# Fitting a nanobody to a DUF4180 protein

The starting design is a 122-residue nanobody that rests its three CDR loops and some framework against a DUF4180 domain-containing protein from Labedella. All structures and binding outcomes here are computed predictions, not measurements.

Target sequence: MESITYGENTVLLVDELGGALSTPDDATTLLEAAFSEHATVVAVPVGRFDPLFFDLSTGFAGEFLQKFVTYRIAIAIVGDISETIAGSAALSAFVVESNRGAHVWFVPDVSAIESLVGRLDPR

Starting nanobody: QVQLQESGGGLVQAGGSLRLSCAASGTILSINSKGWYRQAPGKERELVAGILISGSTVYADSVKGRFTISRDNAKNTVYLQMNSLKPEDTAVYYCAVIRSSRGGGYKLYYYWGQGTQVTVSS

Folding the sequences together gives this model.
């Protein structure tokens, strides 16, 4: 995994290729890597998730993302889910609300994270 | 190209059972997220049951304990056993496969079957 830095914030970049992220243990593994690299943000390509992550009725998103909130590390979900959002009012509302905050961001690409890191608490 | 063919729908009395099948070609179900969705008139299409790439299963609360999703990887087929059917289960049922875009997974695609009607009479 590579990283990039925006001021005082280090973003851990999760590799595009790899096994599907589908359990709370997978979130813990990413958080351990983030702590080891002193990252404040973990950027995850959308295709690294099991696609049922984006169906909120599965409970996956809630369980997975709560780990990041708990440990105060932001997660950026990188990619285009516009067709999935269009088919789900619940997911659309979740994305809008998440993007207004400082914990979970749905962004089109990694470069969009630069403008969001200013929302993070001082370390 | 991905093709999904549902079968097993029909008319059944409340309390009855049906088993839906979805045969896939042009994709390997064991390496993809897949499941069953349903859509009643005037409602959004909703997940009924799914099998994750890991093999774990998920269910909508409204069907939990009554429906069972399973797969046969050798036949590239996914099943939905529906027991204790209720009139509110009446819908078109769709088999779905969800894949990421080629070249890194930055876009998600749903592939749908044509659907099979399930009608539960009181």
């Amino acid at each position: 995994m590579e990283s990039i830095t925006y001021g005082e914030n280090t973003v851990l970049l999760v590799d595009e290729l790899g096994g599907a992220l589908s359990t709370p243990d997978d979130a813990t593994t990413l958080l351990e890597a983030a702590f080891s690299e002193h990252a404040t943000v973990v950027a995850v390509p959308v295709g690294r998730f099991d696609p049922l992550f984006f169906d909120l009725s599965t409970g996956f998103a809630g369980e997975f993302l709560q780990k990041f909130v708990t440990y105060r590390i932001a997660i950026a979900i990188v990619g285009d889910i516009s067709e999935t959002i269009a088919g789900s009012a619940a997911l659309s509302a979740f994305v809008v609300e998440s993007n207004r905050g400082a914990h979970v961001w749905f962004v089109p690409d990694v470069s969009a994270i630069e403008s969001l890191v200013g929302r993070l608490d001082p370390r | 190209q991905v093709q999904l063919q549902e079968s097993g729908g029909g008319l059944v009395q409340a309390g009855g059972s049906l088993r839906l099948s979805c045969a896939a070609s042009g994709t390997i179900l064991s390496i993809n997220s897949k499941g069953w969705y349903r859509q009643a008139p005037g409602k959004e299409r909703e997940l009924v049951a799914g099998i994750l790439i890991s093999g774990s299963t998920v269910y909508a609360d409204s069907v939990k304990g009554r429906f069972t999703i399973s797969r046969d990887n050798a036949k590239n087929t996914v099943y939905l056993q529906m027991n204790s059917l209720k009139p509110e289960d009446t819908a078109v049922y769709y088999c779905a496969v969800i894949r990421s875009s080629r070249g890194g997974g930055y876009k998600l695609y749903y592939y749908w079957g044509q659907g099979t009607q399930v009608t539960v009479s009181s």

Numbering is sequential along each chain, without an antibody scheme. The binder's CDR1 and CDR2 meet target D50, with CDR2 also reaching target A20, T58 and F60. CDR3 lies against target V46, P51, F54 and the stretch from D80 to T84. Each step alters the baseline, meaning the best design so far.

## 1. Y110→D

Is predicted binding preserved, improved, or reduced following Y110→D in CDR3?

Result: Reduced, so Y110 stays.

The tyrosine rests against target T84, while the aspartate variant cannot be placed reliably. A short, charged side chain probably cannot replace the ring's packing.

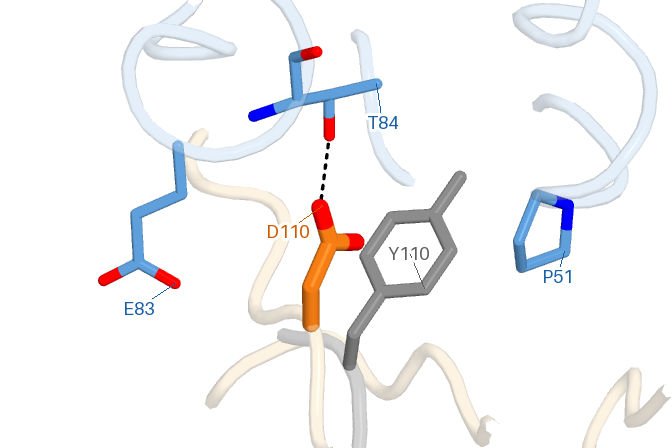
Y110→D near target P51, E83 and T84, with the old side chain gray, the new one orange and target residues blue. Throughout, dashed lines are the polar contacts of just the one model drawn; the text counts only contacts that most of the models share.

## 2. G105→R

Would the G105→R variant be expected to bind less well than the baseline?

Result: No, it is predicted to bind far better and becomes the baseline.

This CDR3 glycine makes a backbone hydrogen bond with target G47. Arginine instead forms salt bridges with target D80 and E83, so complementary charge likely drives the gain. The pose also shifts, taking binder Y106 away from target E16.

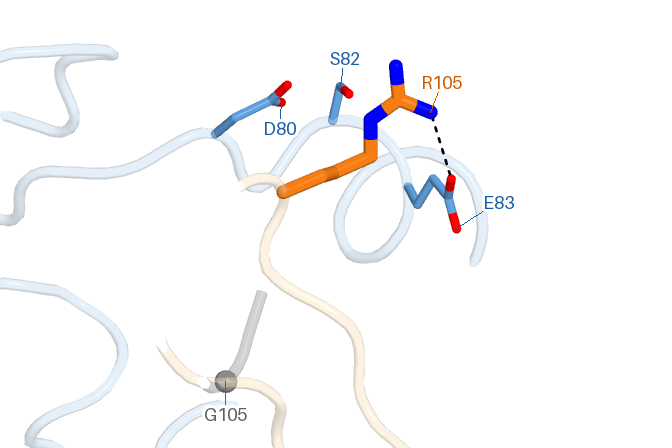
G105→R beside target D80, S82 and E83, with the old binder overlaid on the new pose.

## 3. S33→L + I53→W

If built, would S33→L + I53→W beat the baseline at binding?

Result: Probably not; it is predicted to fall far short and is dropped.

In CDR1, S33 hydrogen-bonds to target D50. In CDR2, I53 bonds to the same aspartate through its backbone and touches target A20. The variant has no dependable pose. The lost hydroxyl, the added bulk or both could be responsible.

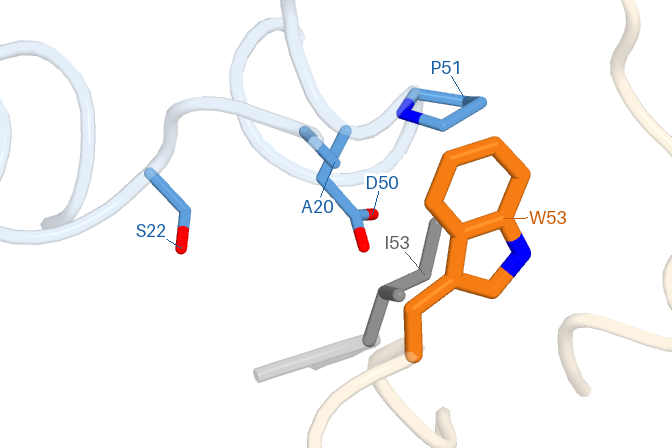
I53→W with target A20, S22, D50 and P51.

## 4. Y106→I

Is Y106→I in CDR3 neutral for predicted binding?

Result: No, it is beneficial and joins the baseline.

Tyrosine lies against target V46, G47, F54 and I81. Isoleucine keeps the V46 and F54 contacts and the backbone bond to target D80, adding a backbone hydrogen bond to target T84. Binder I53 and S54 also gain backbone bonds to target S22. The smaller hydrophobic side chain may let both loops settle better.

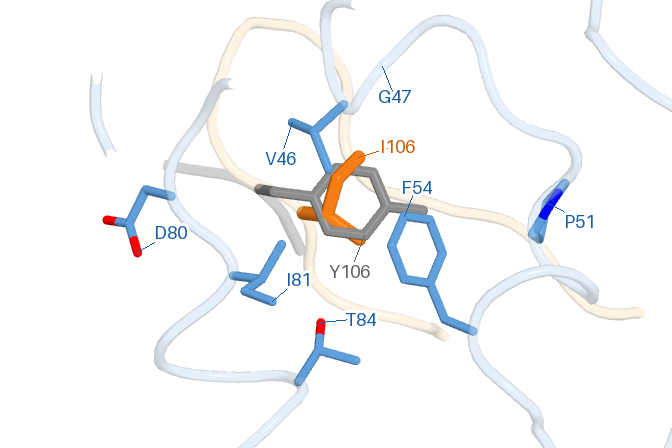
Y106→I among target V46, F54, D80 and T84.

## 5. G104→F

Does G104→F in CDR3 preserve, improve, or reduce modelled binding?

Result: It reduces it sharply, so glycine remains.

Phenylalanine retains glycine's backbone bond to target D80 and adds packing against target E16, P45, V78 and G79. However, binder I53 and S54 lose hydrogen bonds to target S22. Accommodating the ring seems to come at CDR2's expense.

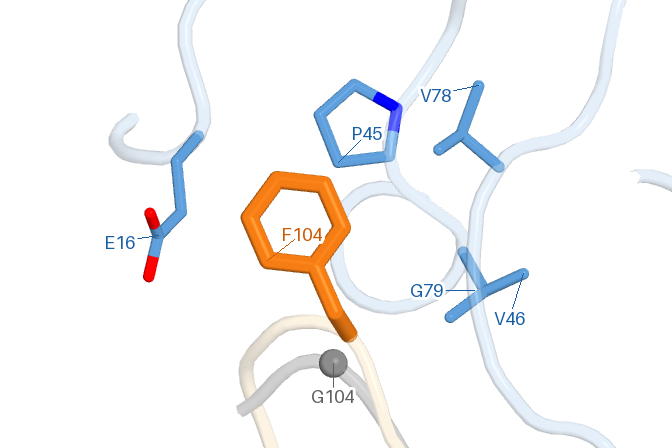
G104→F beside target E16, P45, V78 and G79.

## 6. V58→I + I106→F

Would V58→I + I106→F bind less well than the baseline?

Result: Yes, binding is predicted to weaken, and neither change is kept.

In CDR2, I58 adds target L52 to valine's contact with target T58. In CDR3, F106 extends its packing to target G47, I81 and T84. Yet CDR2 again loses hydrogen bonds to target S22, which may outweigh the extra packing.

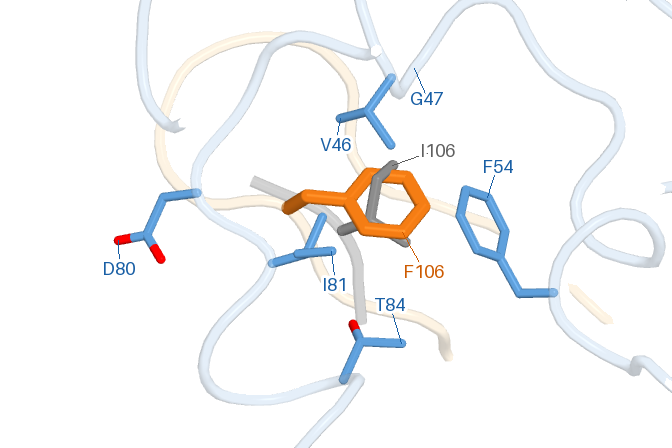
I106→F among target V46, G47, F54, I81 and T84.

## 7. I106→E

Assuming I106→E were built, would it bind better than the baseline?

Result: Probably not; it is computed to be much worse, so I106 stays.

Isoleucine sits against target V46 and F54, and the glutamate variant finds no convincing placement. Burying a charge on this hydrophobic patch, near acidic target D80, is probably costly.

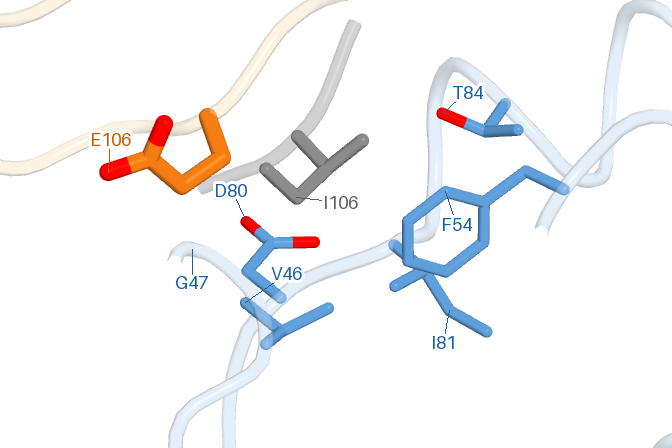
I106→E overlaid on the baseline pose, near target V46, F54 and D80.

## 8. V58→I

Is V58→I alone neutral as far as predicted binding goes?

Result: No, it is strongly detrimental, and valine is retained.

Valine touches target T58, whereas with isoleucine the pose becomes uncertain. The same change does less harm alongside I106→F in step 6, so simple crowding is an incomplete explanation. The contacts do not account for the difference.

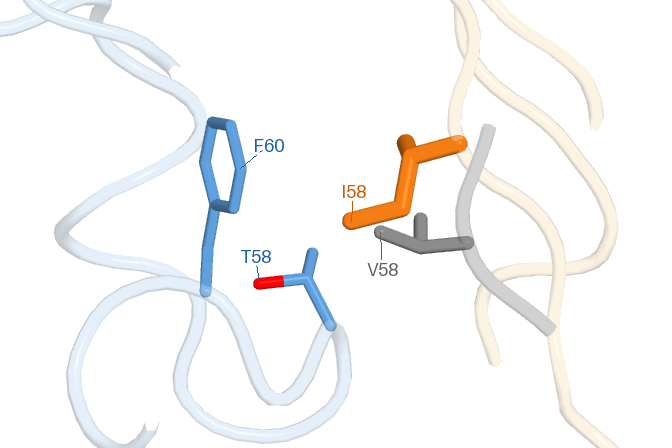
V58→I next to target T58 and F60.

## 9. K107→L

Is computed binding preserved, improved, or reduced following K107→L in CDR3?

Result: Greatly reduced, and the baseline stands.

Lysine forms a salt bridge with target E83. Leucine cannot, and its variant lacks a trustworthy pose. As in step 2, this acidic patch appears to favor positive charge.

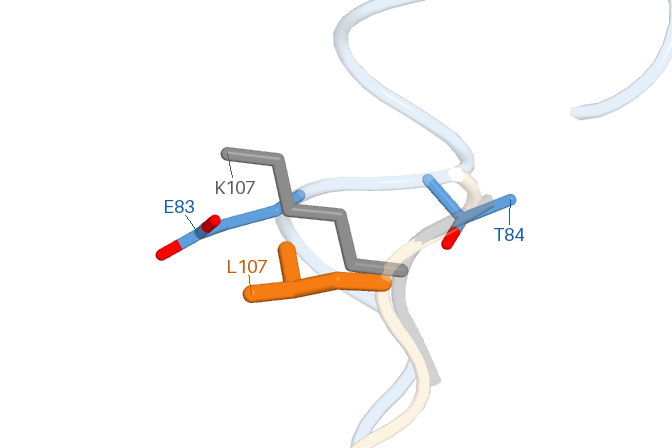
K107→L beside target E83 and T84.

## 10. L52→W

Would L52→W in the binder's CDR2 weaken binding relative to the baseline?

Result: Yes, the predicted loss is large, so leucine stays.

Binder L52 nestles among target S22, D50, L52 and F60. With tryptophan, no clear binding arrangement emerges. Its rigid double ring is probably too large for this space.

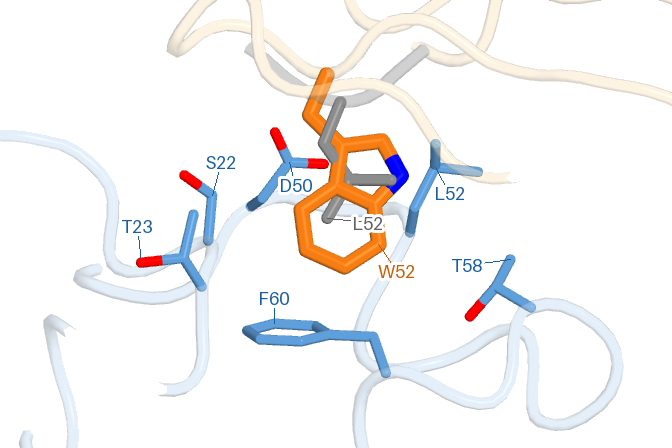
Binder L52→W among target S22, D50, L52 and F60.

## 11. R99→T + S100→L

If made, would R99→T + S100→L in CDR3 outdo the baseline?

Result: Most likely, yes. Predicted binding improves, and both changes carry forward.

Position 99 only grazes target P51, before and after. L100 keeps serine's contact with target P51 and also reaches target F54. Elsewhere, binder L108 and Y110 gain hydrogen bonds to target T84 and D55 respectively, while binder G104 loses its bond to target D80 and binder I106 leaves target F54. Leucine's hydrophobic packing plausibly helps, but neither change is tested alone.

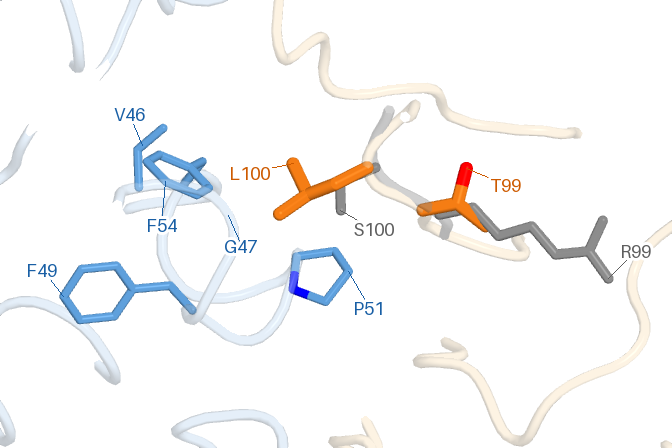
R99→T + S100→L near target V46, P51 and F54.

## 12. I51→F

Is I51→F in CDR2 a neutral change for modelled binding?

Result: No, it is highly detrimental and is discarded.

Either side chain merely brushes target L52, though neighboring binder L52 loses contact with target S22. That hardly explains so large a drop. The ring may disturb the nanobody's own packing.

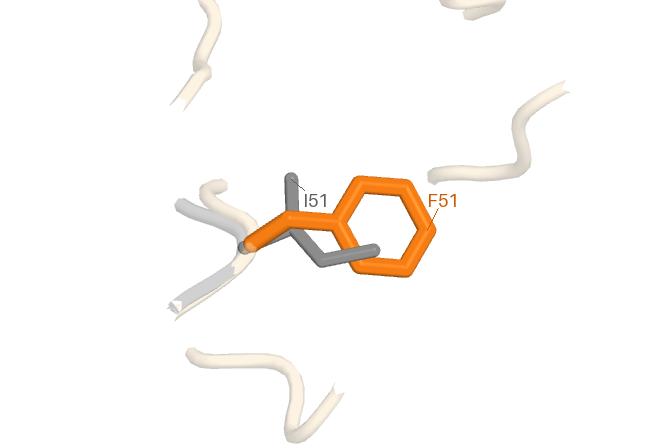
I51→F, with no target residue close enough to draw.

## 13. L108→F

Does L108→F in CDR3 preserve, improve, or reduce expected binding?

Result: It reduces it severely, so L108 remains.

Leucine fits against target P51, F54 and T84, with its backbone bonded to T84. The phenylalanine variant cannot be positioned with confidence. Both residues are hydrophobic, which suggests that shape matters here.

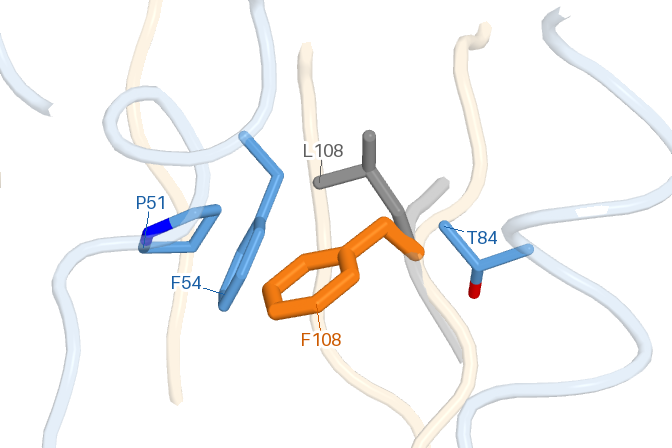
L108→F with target P51, F54 and T84.

## 14. I53→L

Would I53→L in CDR2 bind less well than the baseline?

Result: Yes, far less well by prediction, and isoleucine is kept.

Leucine retains contact with target A20 and the backbone bond to target D50. However, its packing moves from target D50 to P51, and the backbone bond to target S22 disappears. The side chains are equal in size, so their branching may set how the loop sits.

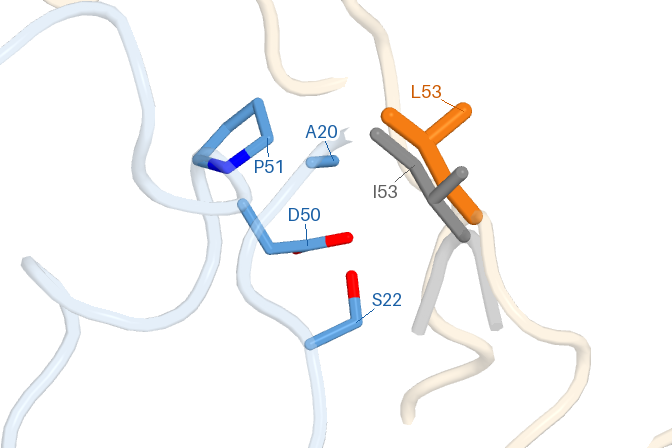
I53→L among target A20, S22, D50 and P51.

## 15. S54→Y + L108→I

Assuming S54→Y + L108→I were built, would it beat the baseline?

Result: Probably not; predicted binding falls far short, and neither change is adopted.

In CDR2, S54 hydrogen-bonds with target S22, while L108 in CDR3 covers target P51, F54 and T84. The variant's placement is unresolved. Tyrosine may crowd a snug polar site, or isoleucine may fit poorly, but the effects cannot be separated.

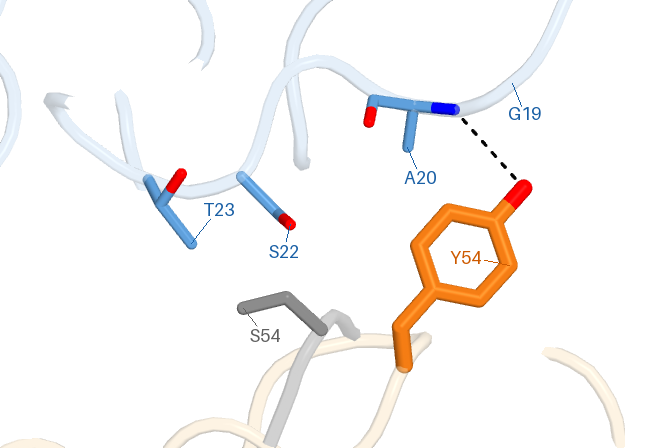
S54→Y near target G19, A20, S22 and T23.

## The final design and what the target favors

The best design carries R99→T + S100→L + G105→R + Y106→I. It has a confidently modelled interface and is predicted to bind far better than the start.

Final nanobody: QVQLQESGGGLVQAGGSLRLSCAASGTILSINSKGWYRQAPGKERELVAGILISGSTVYADSVKGRFTISRDNAKNTVYLQMNSLKPEDTAVYYCAVITLSRGGRIKLYYYWGQGTQVTVSS

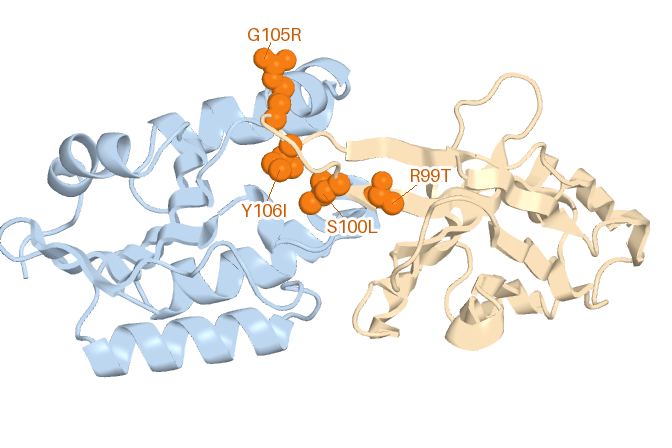
The final complex, with the target pale blue, the binder pale orange and side chains that differ from the start as orange spheres.

In CDR3, the predictions favor positive R105 and K107 facing the acidic patch of target D80 and E83. Beside them, aliphatic L100, I106 and L108 cover target V46, P51, F54 and I81, while binder Y110 and framework Y37 hydrogen-bond to target D55.

In the other loops, they favor keeping small, polar S33 and S54 against target D50 and S22, along with the particular hydrophobic shapes of binder I51, L52, I53 and V58. They disfavor acidic residues at binder positions 106 and 110, aromatic rings at 51, 52, 104 and 108, and extra packing that sacrifices CDR2's hydrogen bonds to target S22.